# A nanobody against a nucleotidyl transferase domain

The target is a polymerase nucleotidyl transferase domain-containing protein from the TACK group, possibly just one domain of it.

Target sequence: MSDKVLLEEAMRRRAVFNNLERYLEKIKRVVESLDKDGEVYLFGSVVEGGYTLSSDIDVLIVTEKDPFQVRAELWRAGITDPFELHIYTPEQAEQLKRRGRLRKI

Starting nanobody, numbered sequentially along the chain: QVQLQESGGGLEQAGDSLRLSCAASGLTVSTADMGWFRQAPGKEREFVAYISSSGGSTYYTNSVKGRFTISRDNAKNTVYLQMNSLKPEDTAVYYCARARVSSGGGTRFSFGYWGQGTQVTVSS

Backbone model:
Amino acid sequence: MSDKVLLEEAMRRRAVFNNLERYLEKIKRVVESLDKDGEVYLFGSVVEGGYTLSSDIDVLIVTEKDPFQVRAELWRAGITDPFELHIYTPEQAEQLKRRGRLRKI
Amino acid sequence: QVQLQESGGGLEQAGDSLRLSCAASGLTVSTADMGWFRQAPGKEREFVAYISSSGGSTYYTNSVKGRFTISRDNAKNTVYLQMNSLKPEDTAVYYCARARVSSGGGTRFSFGYWGQGTQVTVSS
């Protein structure tokens, strides 16, 4: 494995964490372009504390749209690692909403 | 250890065709959504193509629609990118990447960290 590839990926991850709000705004814009009623939340270690640069950024997307399409559009917009995308219908999202601390975006 | 190895790049003329391969080891490509990304000098890495784990759904960035086709051969554990009607703007290092759905429905990417990508150069 190339050390250059590893270094570039680490720098990209650092830039994401350092500019998180900008990326969250982009996620929201993409989701809203697909579904005007779509919701975006943060949860997990980024909200609860204790995260590191090796941590995932857990994002809940609540929508009736096809998860494949939602993932593809977010990928096209540059939303990749370290984001972990959880794409649920409103019904599917109810348990996570009851159990976790969510930050609505 | 998971490795994705890209191959098939080269120097082409505008209008030519080229097929890239992404051979996987340490993972089964049929269990993951797979994609191709590219990075031109001085530009950010950009998404090119995406294929669902089932192989039934594909998605492409607009600049390559109708010219590029992503496909998968599960028996060879390999993902392909067929690039037709190449343009100078397609010049880039091409990377393959995987995604998997975690417990709870999450998705994250793993790029081909185990290789250098494959260079495609298209001259006018």

Every structure and outcome here is a computed prediction, not a laboratory measurement.

## CDR3 and neighbouring contacts

What is the expected binding outcome of F109L, in the binder's CDR3? Probably improved binding. F109 rests against the target's W75, on a helix. Leucine keeps that contact and also reaches T80 in the target loop that follows, perhaps because a smaller, more flexible hydrophobic side chain fits better between them. F109L is carried forward into the baseline, the best design so far.

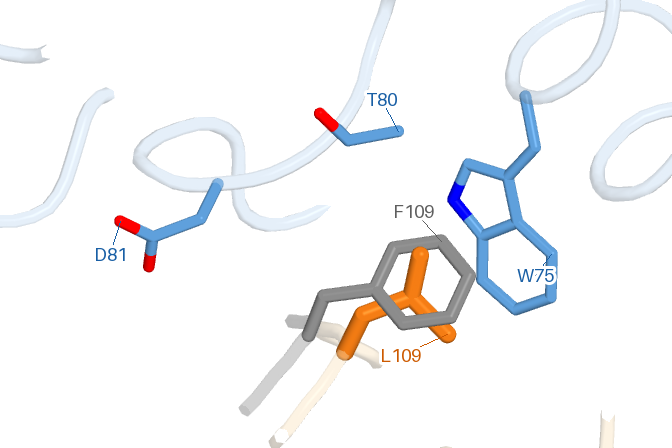
F109L beside target W75, T80 and D81, with the old side chain in gray, the new one in orange and target residues in blue. These views use one predicted model apiece and draw its polar contacts as dashes; only those that persist from model to model count as bonds in the text.

Would you expect S57N in CDR2, with S102R and G105R in CDR3, to help this binder engage the target? No, together they should hinder engagement severely. In the baseline, S57 lies against target F68, S102 hydrogen-bonds to target E84, and G105 grazes target H86. The variant has no reliable predicted pose. Two long, charged arginines may crowd the loop, but no single substitution can be blamed, and none is kept.

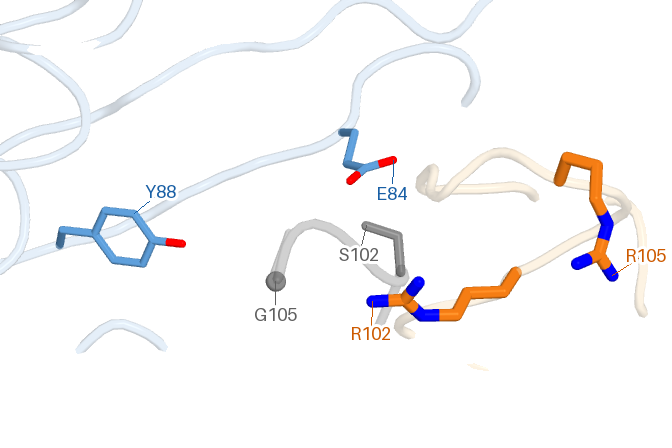
G105R and S102R laid onto the baseline pose, near target E84 and Y88.

Should G106V, in CDR3, be avoided? Yes, predicted binding drops sharply. G106 only brushes the target strand at E84, L85 and H86. Valine packs against target Y88, and binder T107 gains a hydrogen bond to target R71. However, binder S102 loses its bond to E84, T107 leaves target W75, and binder K65 comes close to the like-charged target R76. A branched side chain seems to rearrange the loop at a cost that outweighs the new contacts, so glycine stays.

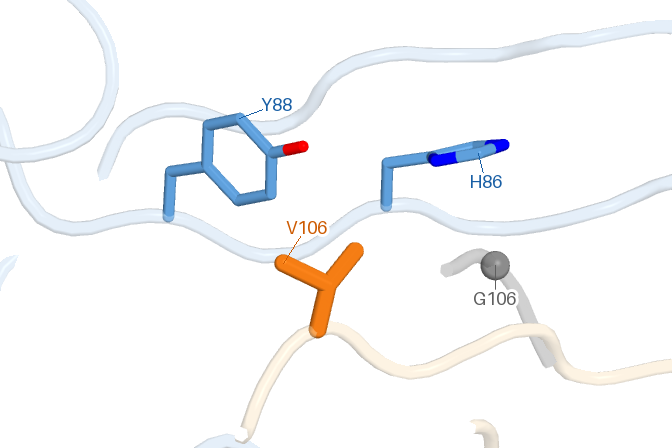
G106V near target H86 and Y88, with the old binder laid onto the new pose.

How would you sum up the consequence of G112A, later in CDR3? Greatly reduced binding is predicted. G112 has no stable contact with the target, yet adding a methyl group leaves the model unable to place the binder with confidence. Contacts do not explain this; the loop may need a backbone shape that glycine adopts more easily. The baseline stands.

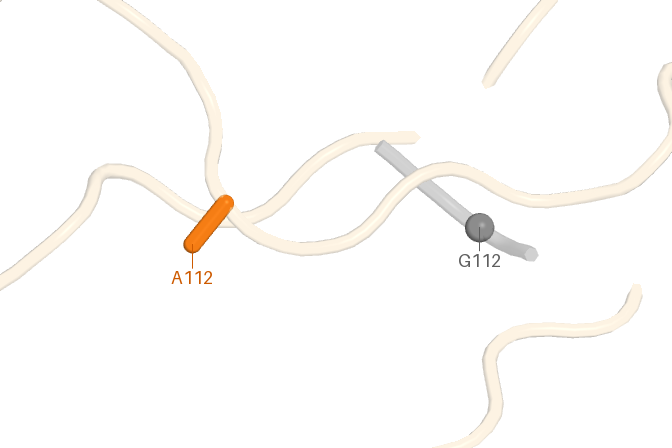
G112A laid onto the baseline pose, with no target residue close enough to be drawn.

## The face around target F68 and W75

What is the expected outcome of S52G, in CDR2? Probably diminished binding. S52 sits against the ring of target F68, whereas glycine, with no side chain, hardly reaches it. That lost packing may account for the decline in this setting, and the step is not adopted.

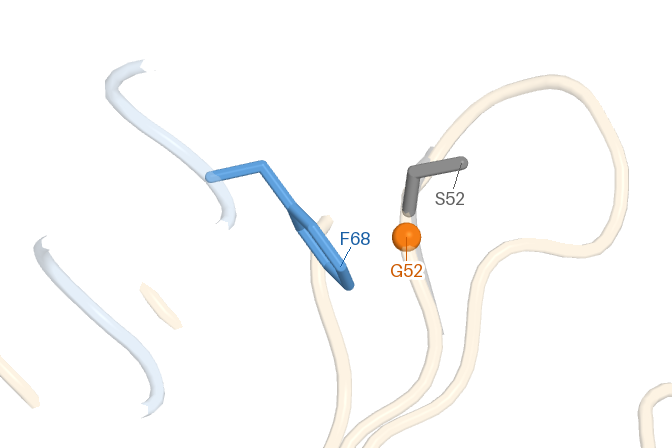
S52G beside target F68.

Would you expect Y50W in CDR2, with T107I and L109K in CDR3, to help? No, engagement should suffer badly. Binder Y50 lies across target F68, A72 and W75 and hydrogen-bonds to R71. Binder T107 touches target R71 and W75 and pairs its backbone with L85, while L109 covers target W75 and T80. No dependable pose emerges for the variant. Tryptophan adds bulk, isoleucine removes a hydroxyl, and lysine brings charge to a hydrophobic contact. Any of these could be responsible, and all are discarded.

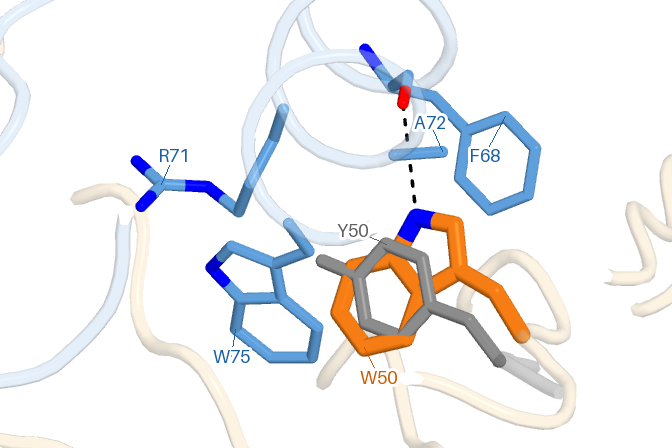
Y50W among target F68, R71, A72 and W75.

## CDR3 between the target's helix and strand

Should A99I, near the start of CDR3, be avoided? Yes, modelled binding falls steeply. Both alanine and isoleucine touch target W75, but with isoleucine the binder shifts. Framework F47 gains contact with target A72, while binder Y59 stops packing against target E73 and T107 loses W75. The larger side chain probably acts as a wedge where alanine already fills the space. A99 remains.

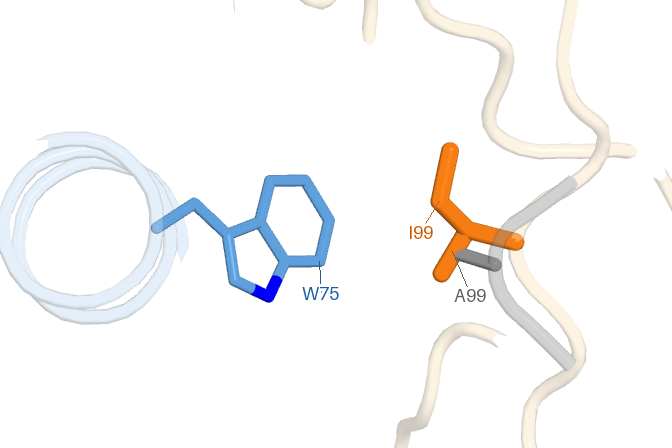
A99I against target W75.

What is the combined consequence of A99T, S102F and Y113W, all in CDR3? Reduced binding is predicted. T99 still touches target W75, F102 replaces the hydrogen bond to target E84 with packing, and W113 loses tyrosine's faint contact with target M1. Elsewhere, binder F37 gains W75 and R108 gains a salt bridge to E84, but T107 again loses W75. A phenyl ring is a poor partner for a carboxylate, though its share of the decline cannot be separated from the others. The baseline is unchanged.

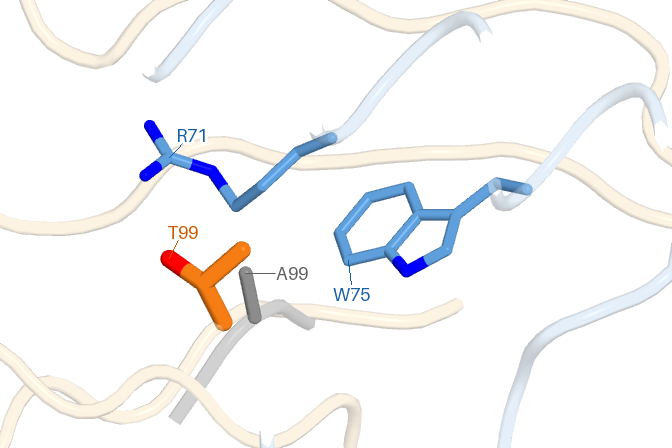
A99T near target R71 and W75.

What is the expected outcome of G105T, in CDR3? Probably much weaker binding. G105 makes only glancing contact with target H86, and the threonine variant cannot be placed with confidence. So slight a contact explains little. More likely, this glycine-rich stretch needs flexibility or close clearance that a branched residue denies it. Glycine is retained.

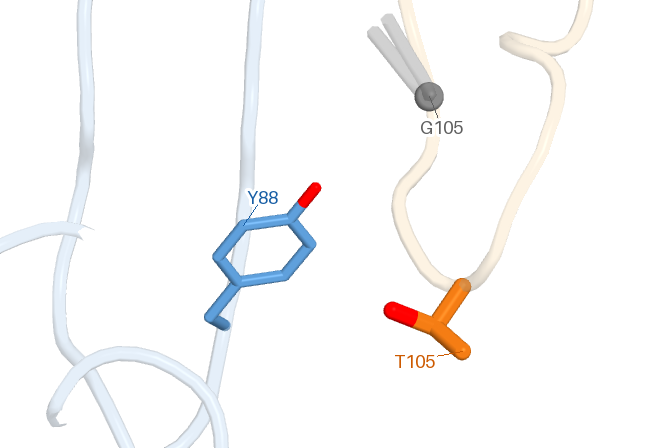
G105T laid onto the baseline pose, near target Y88.

Would you expect A99L to help the binder engage? No, it should hinder engagement strongly. Leucine touches target W75 just as alanine does, but binder L109 loses the contact with target T80 gained in the first step. Every larger residue tried at 99 appears in a poorer design, which suggests that space here matters more than added hydrophobic surface. Alanine stays.

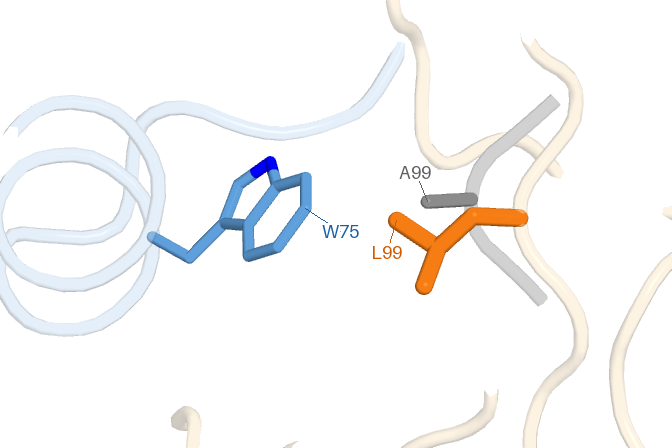
A99L against target W75.

## CDR2 along the target helix

Should the CDR2 combination of Y50F, S52G and Y59N be avoided? No, it boosts predicted binding greatly. F50 keeps target F68 and W75, giving up tyrosine's contact with A72 and its hydrogen bond to R71. G52 only skims F68. N59 preserves the packing on target F68 and A72 and the hydrogen bond to E73. It no longer packs against E73 or bonds to R76, but it forms a hydrogen bond to Q69.

Around them, binder D33 now touches target F68, F47 reaches target A72, and the backbone of T58 hydrogen-bonds to target Q69. Smaller side chains may let CDR2 settle more snugly along the helix, with asparagine's amide suiting its polar edge. S52G alone was unfavorable, so it is either helped by its partners or outweighed by them. No substitution earns individual credit, and all three enter the baseline.

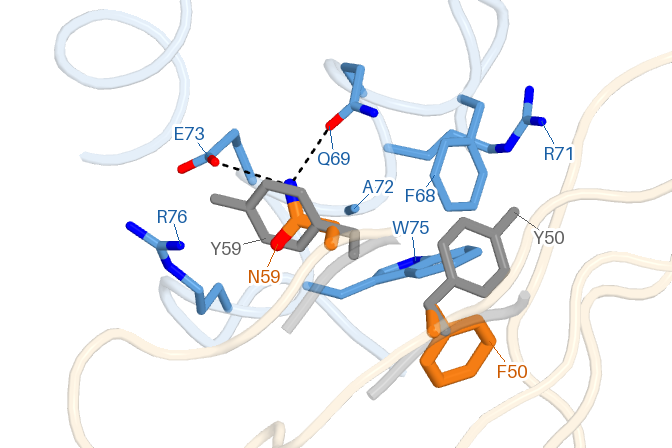
Y59N and Y50F along target F68, Q69, R71, A72, E73, W75 and R76.

How would you sum up T58N, also in CDR2? Much reduced binding is expected. T58 bonds to target Q69 through its backbone, which asparagine could in principle do too, yet the variant has no trustworthy pose. The contact alone does not explain the loss. Branched threonine favors an extended backbone and may hold this segment in position, so it stays.

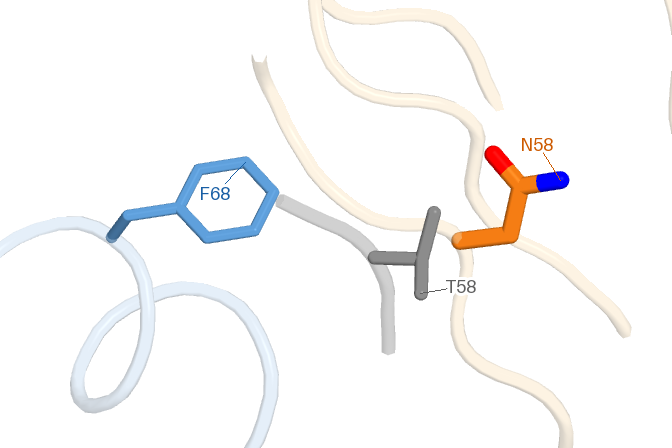
T58N near target F68.

## The CDR3 glycine stretch and CDR2 neighbours

What is the expected outcome of G106L, T107Y and R108K together in CDR3? Probably greatly diminished binding. In the baseline, G106 skims the target strand, and T107 touches target R71 while pairing its backbone with L85. R108 lies against target D56 and E84 and forms salt bridges with D56 and D81, despite the like charge of target R13 nearby. The variant yields no convincing pose. Leucine and tyrosine may crowd the strand, and lysine keeps the charge but lacks arginine's broad hydrogen-bonding group. Their effects cannot be separated, and none is kept.

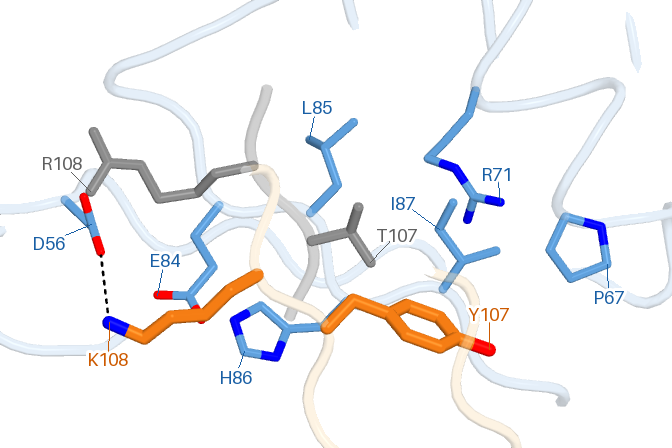
T107Y and R108K near target D56, R71, E84, L85 and H86.

Would you expect G106Y alone to help? No, it should be a major hindrance. Glycine's light touch on target E84, L85 and H86 gives way to a complex that the model cannot settle. As with valine, a side chain here probably disturbs the way CDR3 lies along the strand. The baseline holds.

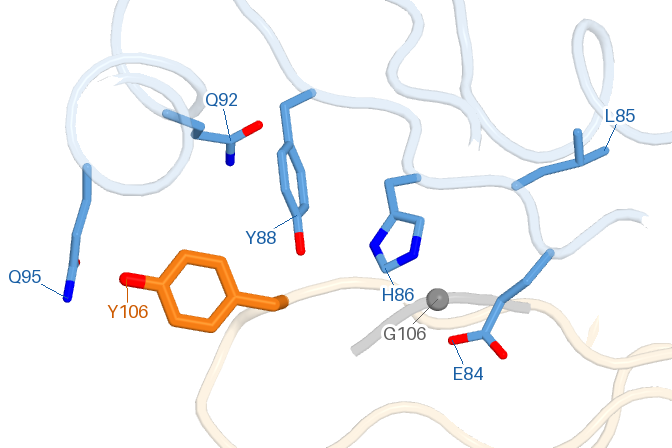
G106Y laid onto the baseline pose, near target E84, L85, H86 and Y88.

Should G52L in CDR2, with S102D and G105D in CDR3, be avoided? Yes, predicted binding drops heavily. G52 lightly touches target F68, S102 hydrogen-bonds to target E84, and G105 brushes target H86 and Y88. No firm pose is found after the change. Aspartate at 102 could repel E84, while the other substitutions add bulk where there was only glycine. The cause remains unresolved, and the set is dropped.

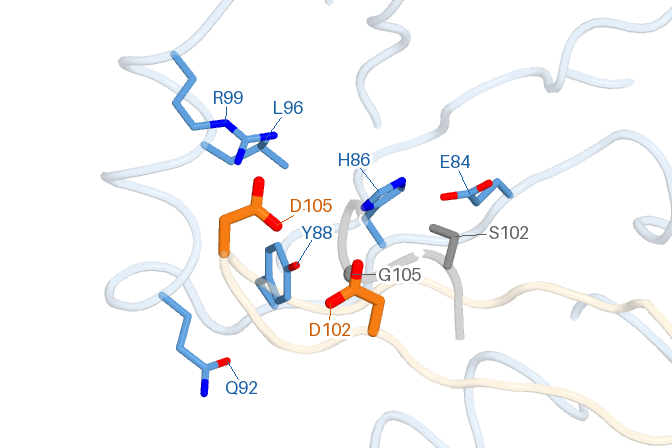
S102D and G105D laid onto the baseline pose, near target E84, H86 and Y88.

What is the consequence of F50S and I51L in CDR2, with G106R in CDR3? Strongly reduced binding is predicted. F50 packs against target F68 and W75, I51 just grazes F68, and G106 skims the target strand. The variant's placement is too uncertain to read new contacts from it. Serine removes an aromatic surface, and arginine fills a position where other replacements also fare badly. Either could matter, as could I51L, and the baseline is kept.

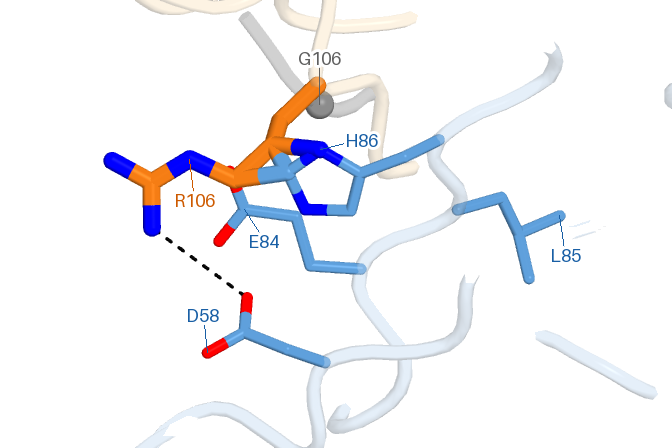
G106R near target D58, E84, L85 and H86.

## The whole interface

The best design carries Y50F, S52G, Y59N and F109L. Its interface is modelled with confidence, and it is predicted to bind far better than the starting nanobody.

Final sequence: QVQLQESGGGLEQAGDSLRLSCAASGLTVSTADMGWFRQAPGKEREFVAFIGSSGGSTNYTNSVKGRFTISRDNAKNTVYLQMNSLKPEDTAVYYCARARVSSGGGTRLSFGYWGQGTQVTVSS

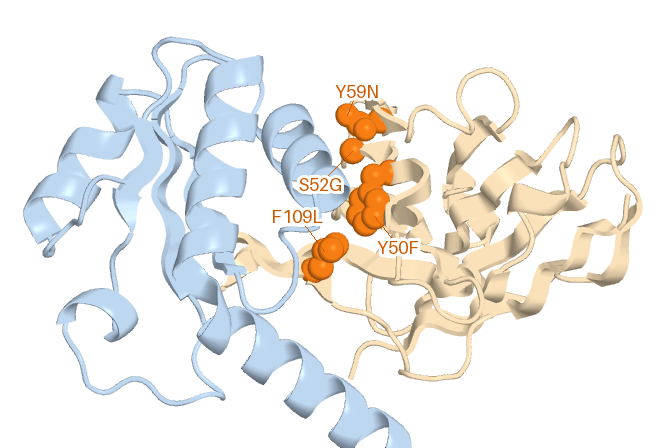
The final complex, with the target in pale blue, the binder in pale orange and side chains that differ from the start as orange spheres.

The predictions favor a close, largely hydrophobic fit over the target helix bearing F68, A72 and W75. Binder F47 and F50 supply aromatic surface, A99 stays small against W75, and L109 spans W75 and T80, with F37 also touching T80. Along the helix's polar edge, the favored CDR2 combines F50 and G52 with N59, which bonds to target Q69 and E73, and keeps threonine at 58.

At the target strand, the favored design retains a small hydrogen-bonding serine at 102 for E84 and pairs the backbone of T107 with L85. Salt bridges join binder D33 to target R71, R45 to E9, and R108 to D56 and D81, although none of these residues is tested alone.

The predictions argue against enlarging A99, replacing the glycines at 105, 106 and 112, or introducing S52G without its CDR2 partners. Against this target, they favor compact side chains and a CDR3 that keeps its glycines over extra bulk.